Q: How does a nanobody grip a surface crowded with arginines and lysines? The target is a WGR domain-containing protein from Epsilonproteobacteria.

Target sequence: MQFHQRMQRATKENNIRYYEIEISKNLFGDYFIERTYGSIKYKSFTGKRVNYFSSKDEALLFFEKIVKLKEKRGYKIHLD

Starting nanobody: QVQLVESGGGLVQAGGSLRLSCAASGSISSLDVMGWYRQAPGKQRDFLAVIYSDDLTQYADSVKGRFTISRDNAKNTAYLQMNSLKVEDTAVYYCAAEDLGDEDEEYWGQGTQVTVSS

Predicted structure:
């Protein structure tokens, strides 16, 4: 299982949208997922979301479902 | 452009049941994730359950076995069946939905009060 995934989609306007999803753990042991997305034509992201989880397993399930749903929307996994 | 309206809240005695509904309307293209959350006074908003567009579900441990989430895609509606209610389930219950397009669009209802009396 991966704790970090980068994804990209080419748009009709010859632009690339990126989507990044990462599981992190804070100093108190909480798991959270950050989702950061935007377009390569801008200097910074266009949006960001954070979700909190009480367990690693719940965070991993959400992570995997989001990746699969973004793939259905035409995003492709971008390997680092 | 998407509105979520919760219904089905109210007063119920401990051990009782309620069924919450969340109807989505407006310019709906896709609701990839629908879910239920709650917030008691002075506490942060707690996750309860989500259902994905392929009908896979997740539950918080505190409600697993007592609460059941479902959805009717034809009606763009999610449901939360709440059984064996306890006084500590008293809270405002919120519906949320996500459209996972190029911008992860998140929609929230205004909430419905659930009060469980002993």
């Amino acid at each position: 299982m991966q704790f970090h995934q980068r994804m990209q989609r080419a748009t009709k306007e010859n632009n690339i949208r990126y989507y990044e999803i990462e599981i992190s753990k804070n100093l108190f042991g909480d798991y959270f997922i950050e989702r950061t997305y935007g377009s390569i034509k801008y200097k910074s992201f266009t949006g960001k979301r954070v979700n909190y989880f009480s367990s690693k397993d719940e965070a991993l399930l959400f992570f995997e479902k989001i990746v699969k749903l973004k793939e259905k929307r035409g995003y492709k996994i971008h390997l680092d | 452009q998407v509105q979520l309206v919760e219904s089905g809240g109210g007063l119920v005695q401990a051990g009782g049941s309620l069924r919450l509904s969340c109807a989505a309307s407006g310019s709906i293209s896709s609701l990839d994730v629908m879910g239920w959350y709650r917030q008691a006074p002075g506490k942060q908003r707690d996750f309860l359950a989500v259902i994905y567009s392929d009908d896979l579900t997740q539950y918080a441990d505190s409600v697993k076995g007592r609460f059941t989430i479902s959805r009717d895609n034809a009606k763009n509606t999610a449901y939360l069946q709440m059984n064996s209610l306890k006084v500590e389930d008293t809270a405002v219950y919120y519906c949320a939905a996500e459209d996972l397009g190029d911008e992860d669009e998140e929609y929230w209802g205004q909430g419905t009060q659930v009060t469980v009396s002993s």

A: It has to pair those positive charges while covering the hydrophobic side chains among them. The starting binder sets an acidic CDR3 against basic strand and helix residues, with CDR1 and CDR2 along the helical surface. Numbering is sequential along each chain, with no antibody scheme. All structures and outcomes here are computed, and none is backed by experiment.

Q: Call the best design so far the template. How does L56V/G101E compare with it?

A: It probably underperforms. In the template, CDR2's L56 rests on target L61, and the backbone of CDR3's G101 hydrogen-bonds to target K70. The variant has no reliable pose. Valine may reach too short or glutamate may crowd the loop, but their effects can't be separated.

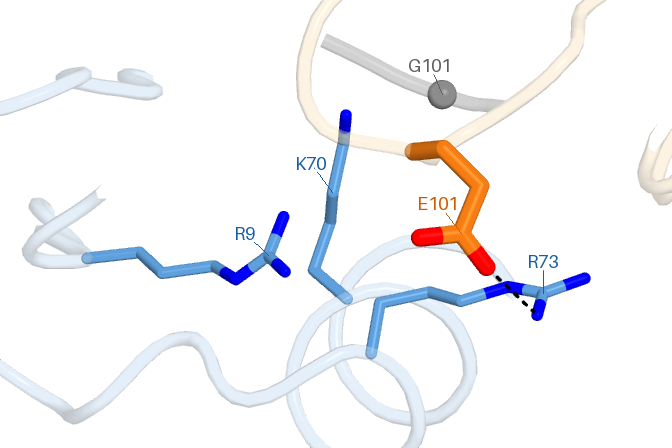
G101E near target R9, K70 and R73, with the old side chain gray, the new one orange and target residues blue. In every panel, a dashed line is a polar contact in that particular model; the text goes by what most predictions agree on, which may be fewer bonds.

Q: Is binding preserved, improved or reduced by E103D?

A: Preserved, by prediction. The shorter CDR3 acid keeps its salt bridge to target R17 and its packing on Y37. It loses a hydrogen bond to target T46, which appears dispensable.

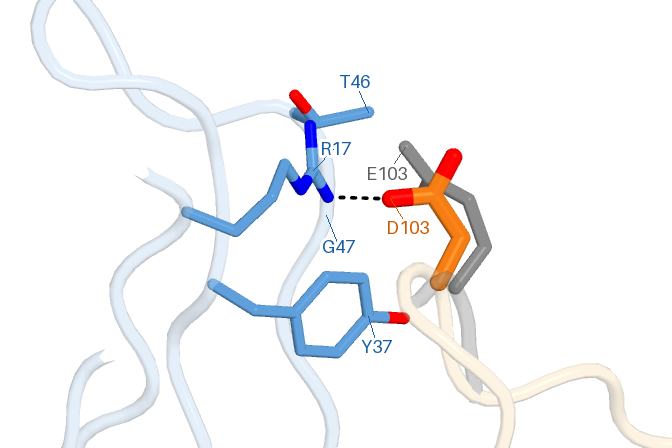
E103D with target R17, Y37, T46 and G47.

Q: What does Y52F do to affinity?

A: It lowers the predicted affinity. CDR2's Y52 lies against target K65, and without its hydroxyl the binder finds no convincing placement. The tyrosine shows no hydrogen bond to the target, so the contacts don't explain this.

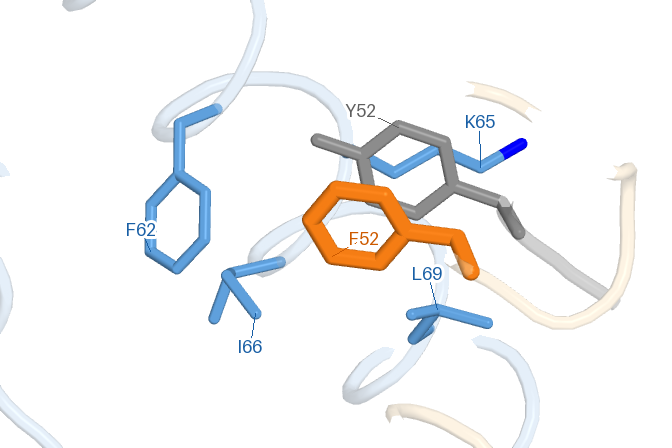
Y52F with target F62, K65, I66 and L69.

Q: Does D54S weaken the interaction?

A: Yes, it is expected to. CDR2's D54 forms a salt bridge with target K65, which neutral serine cannot replace. The pose becomes uncertain, suggesting that this charge pair helps anchor the loop.

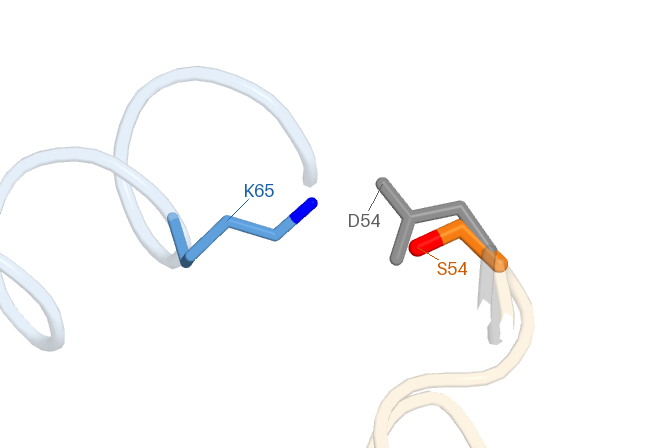
D54S near target K65, with the variant overlaid on the template's pose.

Q: How does S53F/D102Q/E106D measure up?

A: It probably falls short, and its pose is unresolved. CDR2's S53 only grazes target L69, while CDR3's E106 rests on target R49. Binder D102 does more, pairing with target R9, packing on R17 and hydrogen-bonding to R17 and Y75. Losing its charge is a plausible cause, though not an isolated one.

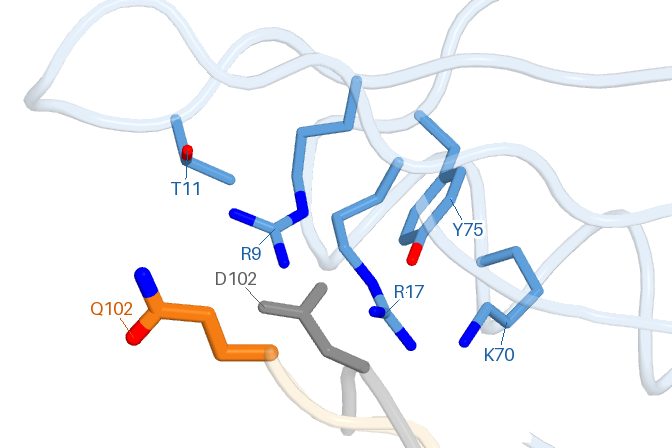
D102Q with target R9, R17, K70 and Y75.

Q: Does binding hold, rise or fall with D54T/D104S?

A: It is predicted to fall, with no dependable pose. Binder D54 again gives up the charge that pairs with target K65. CDR3's D104 normally bridges target R35 and K70, packs on Y19 and Y37, and hydrogen-bonds to Y19. Neither replacement can make a salt bridge, so both may contribute.

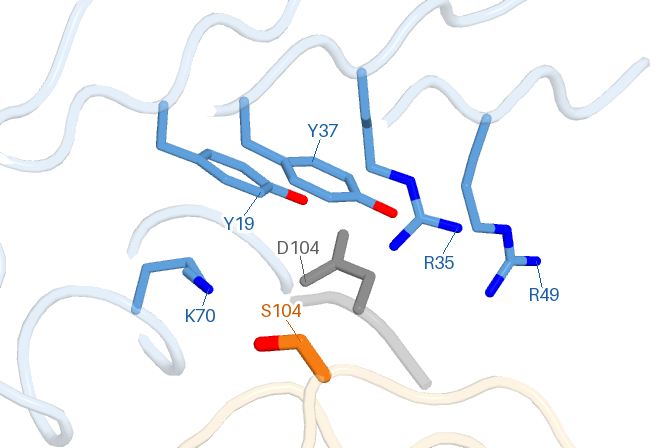
D104S overlaid on the template's pose, among target Y19, R35, Y37, R49 and K70.

Q: Tell me what L100Y/E106K does to affinity.

A: It lowers the predicted affinity sharply, leaving no credible pose. CDR3's L100 sits on target I66 and L69, its backbone hydrogen-bonded to K70 and R73. Tyrosine may be too bulky there, and lysine at binder position 106 would bring a like charge toward target R49.

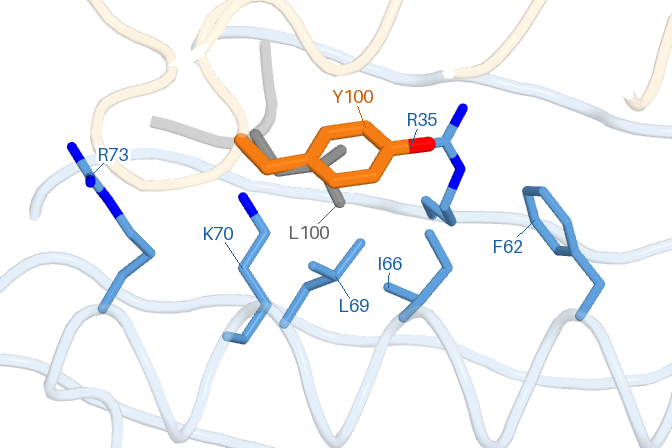
L100Y with target I66, L69, K70 and R73.

Q: Does E106L weaken the interaction?

A: No, the modelled interaction tightens, and this becomes the template. Binder E106 lies against target R49 without a salt bridge, and leucine only brushes that arginine. No added contact accounts for the gain, although shedding an unpaired charge could help.

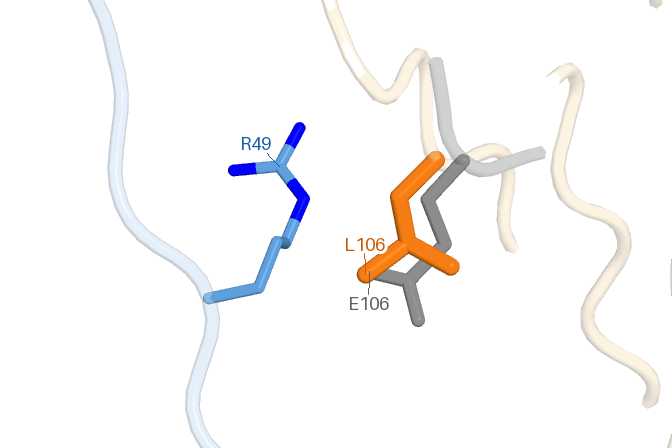
E106L beside target R49.

Q: How does L100Q/D102R/D104P compare with this template?

A: It probably does far worse, and no pose is trustworthy. Glutamine puts a polar group where binder L100 covers target I66 and L69. Arginine turns D102's attraction to target R9 into likely repulsion. Proline removes the acid bridging target R35 and K70 and constrains the backbone. Any of these could be responsible.

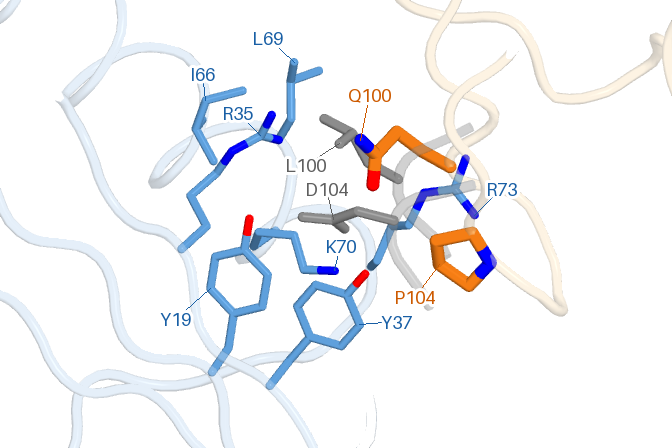
D104P and L100Q overlaid on the template's pose, near target R35, Y37, I66, L69 and K70.

Q: Is binding preserved, improved or reduced after Y52E/D102E?

A: Greatly reduced, in a prediction with no settled pose. Binder Y52 packs on target F62 and K65 in this template, and glutamate is a poor substitute for that ring. D102E keeps its charge, but the extra length may misalign it with target R9 and Y75.

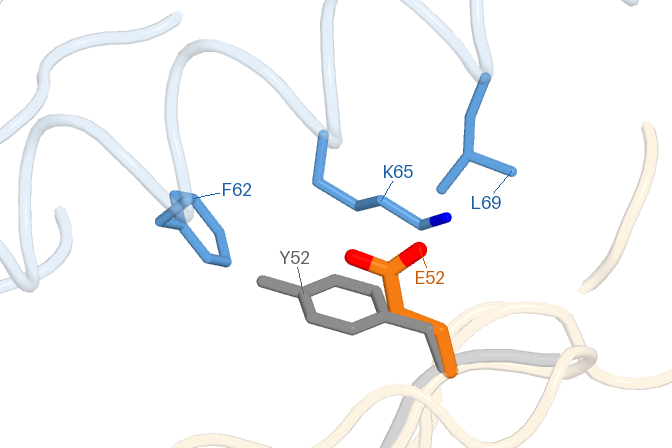
Y52E overlaid on the template's pose, beside target F62, K65 and L69.

Q: What happens to affinity with D32P/D104E?

A: It is expected to drop steeply, and the placement becomes unreliable. CDR1's D32 pairs with target R73 and touches L69, whereas proline has no charge. Binder D104 fits among target Y19, R35, Y37 and K70, where a longer acid may not. Neither edit can be singled out.

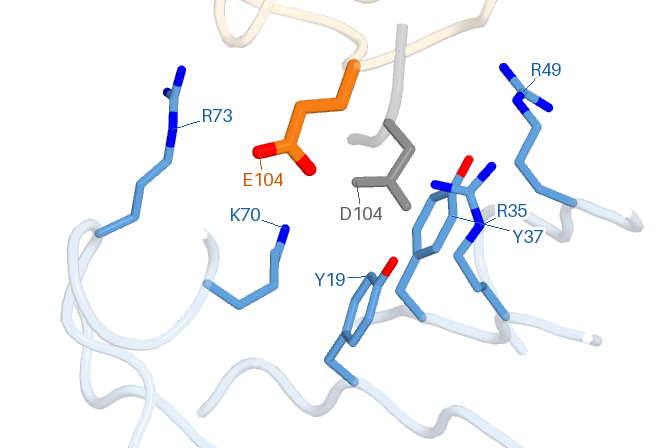
D104E overlaid on the template's pose, among target Y19, R35, Y37 and K70.

Q: Does Y52F weaken the interaction now that the template carries L106?

A: No, the predicted interaction is essentially unaffected, and the template stays. Phenylalanine keeps the packing on target F62 and K65 and adds L69. The same edit fares worse in the starting design, so the hydroxyl's importance seems to depend on background, for reasons the contacts don't reveal.

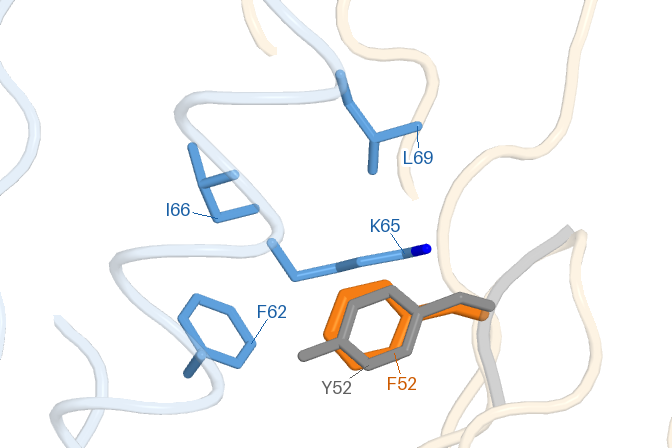
Y52F against target F62, K65, I66 and L69.

Q: How does Q58M/D102E/E103Y fare against the template?

A: It probably underperforms badly, with no clear pose. CDR2's Q58 hydrogen-bonds to the side chain and backbone of target E58, which methionine's side chain cannot reproduce. Tyrosine removes the charge that binder E103 offers target R17. D102E, beside target R9, features in a second large loss, but again with other edits.

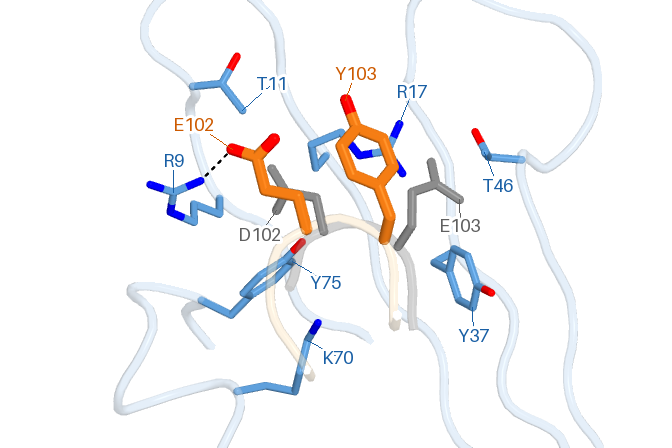
D102E and E103Y with target R9, R17, Y37, T46 and Y75.

Q: Is binding kept, improved or reduced by D99Y?

A: Predicted binding is much reduced. CDR3's D99 forms a salt bridge with target R73, and with tyrosine there the pose is no longer dependable. Although binder D32 also pairs with that arginine, one acid is apparently not enough, or the ring doesn't fit.

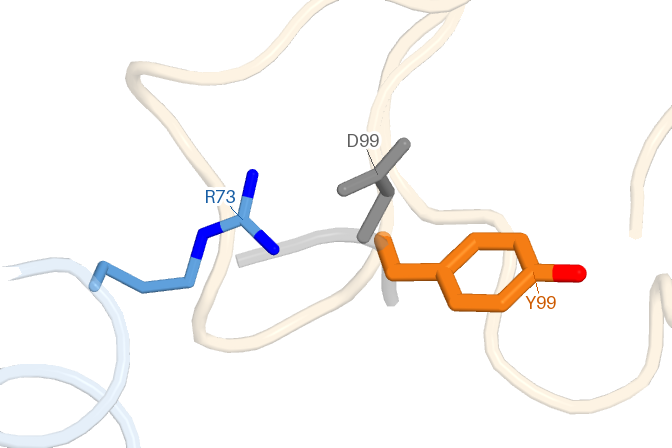
D99Y beside target R73.

Q: What does L100I do to affinity?

A: It lowers the computed affinity severely, and no firm pose emerges. Binder L100 packs on target I66 and L69 while its backbone bonds to K70. Isoleucine is similarly hydrophobic but branches closer to the backbone, so exact shape probably matters here.

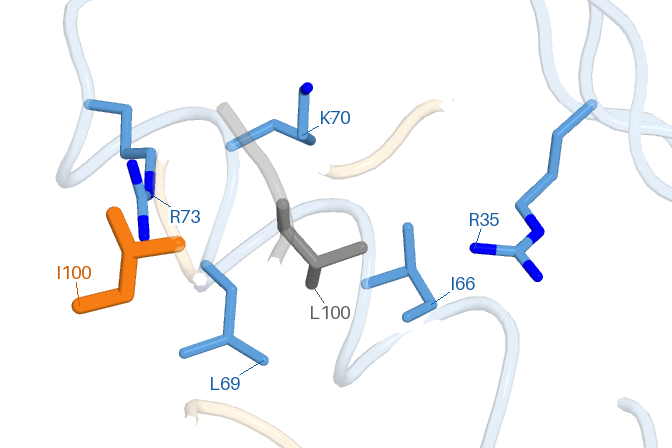
L100I overlaid on the template's pose, near target I66, L69, K70 and R73.

Q: Does Y52F/L56Y/E103D weaken the interaction?

A: No, it is predicted to tighten, and all three edits enter the template. Binder F52 adds target I66 and L69 to F62 and K65. Binder Y56 covers target K65 as well as L61, and D103 keeps the bridge to target R17. Binder Q58 shifts its packing from target L61 to E58, and framework D61 gains a hydrogen bond to target S54. Broader helix coverage may explain the gain, but L56Y is not tested alone.

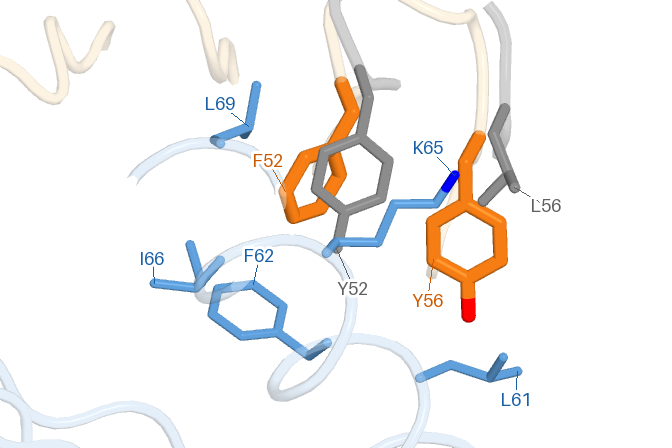
Y52F and L56Y with target L61, F62, K65, I66 and L69.

Q: How does Y56F/L106E compare?

A: It probably performs far worse. Binder F56 still covers target L61 and K65, and E106 even forms a salt bridge with target R49. However, binder F52 loses target I66, Q58 stops packing on target E58, and framework D61 comes close to that same acid, inviting repulsion. Blame can't be divided, though the result agrees with the earlier preference for L106.

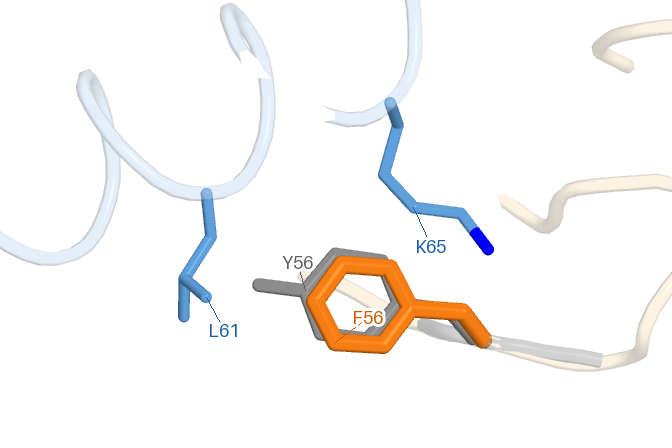
Y56F beside target L61 and K65.

Q: Is binding preserved, improved or reduced with L31F/V33I?

A: Improved, by prediction, so both CDR1 edits join the template. Binder position 31 makes no consistent target contact before or after, and I33 only skims target F62 and I66. Binder S30 even loses its hydrogen bond to target R73, and F52 its packing on target I66. The contacts don't explain the gain, which might come from a better-supported loop.

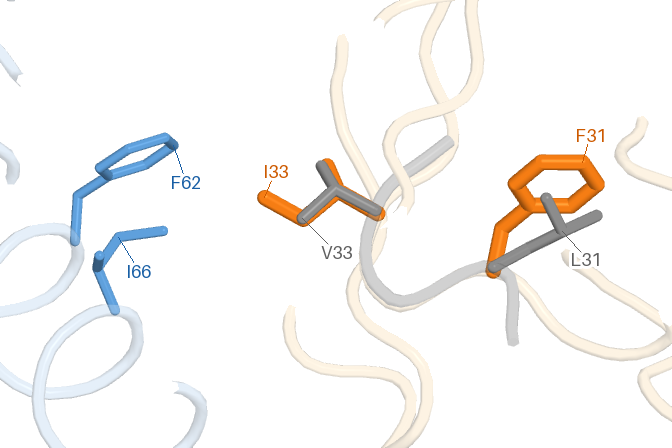
V33I and L31F with target F62 and I66.

Q: And what does D55G/G101D do to affinity?

A: It leaves the predicted affinity about unchanged, so the template stays. CDR2's position 55 has no lasting target contact either way. Binder D101 keeps the backbone hydrogen bond to target K70 but adds no salt bridge, while D104 loses a backbone bond to target Y37. Glycine thus seems not to be essential at 101.

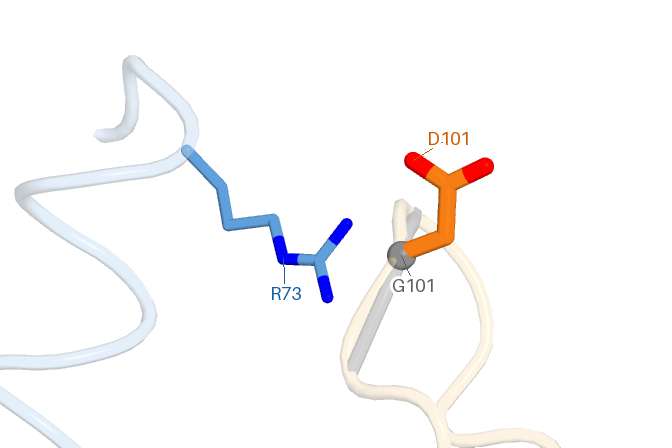
G101D near target R73.

Q: Which design comes out best overall?

A: The one carrying L31F/V33I/Y52F/L56Y/E103D/E106L. It is predicted to bind far better than the start, with moderate confidence in its interface.

Its sequence: QVQLVESGGGLVQAGGSLRLSCAASGSISSFDIMGWYRQAPGKQRDFLAVIFSDDYTQYADSVKGRFTISRDNAKNTAYLQMNSLKVEDTAVYYCAAEDLGDDDELYWGQGTQVTVSS

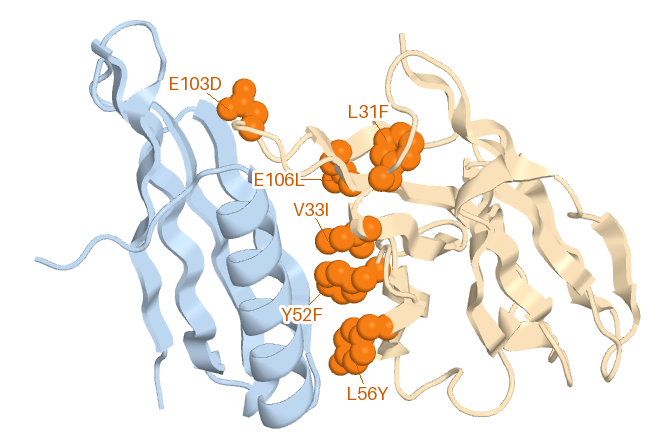
The final complex, with the target pale blue, the binder pale orange and side chains that differ from the start as orange spheres.

Q: So what does this target want from a binder?

A: The predictions favor acids placed to meet its basic residues: binder D32 and D99 at target R73, D54 at K65, E98 at R35, D102 at R9, either acid at 103 for R17, and D104 between R35 and K70. Single edits support D54 and D99, while the case for the others rests on contacts and combined edits.

On the helical surface, they favor leucine at binder position 100 against target L69, a ring at 52 over target F62, K65 and L69, and tyrosine at 56 over target L61 and K65. Binder Q58 supplies hydrogen bonding to target E58. Leucine is preferred at 106, and F31 with I33 helps as a pair.

They argue against removing paired acids or reshaping L100 and, less directly, against lengthening D102 or D104 or adding positive charge to CDR3. Extra negative charge is not automatically useful either: even beside target R49, the predictions favor leucine over glutamate.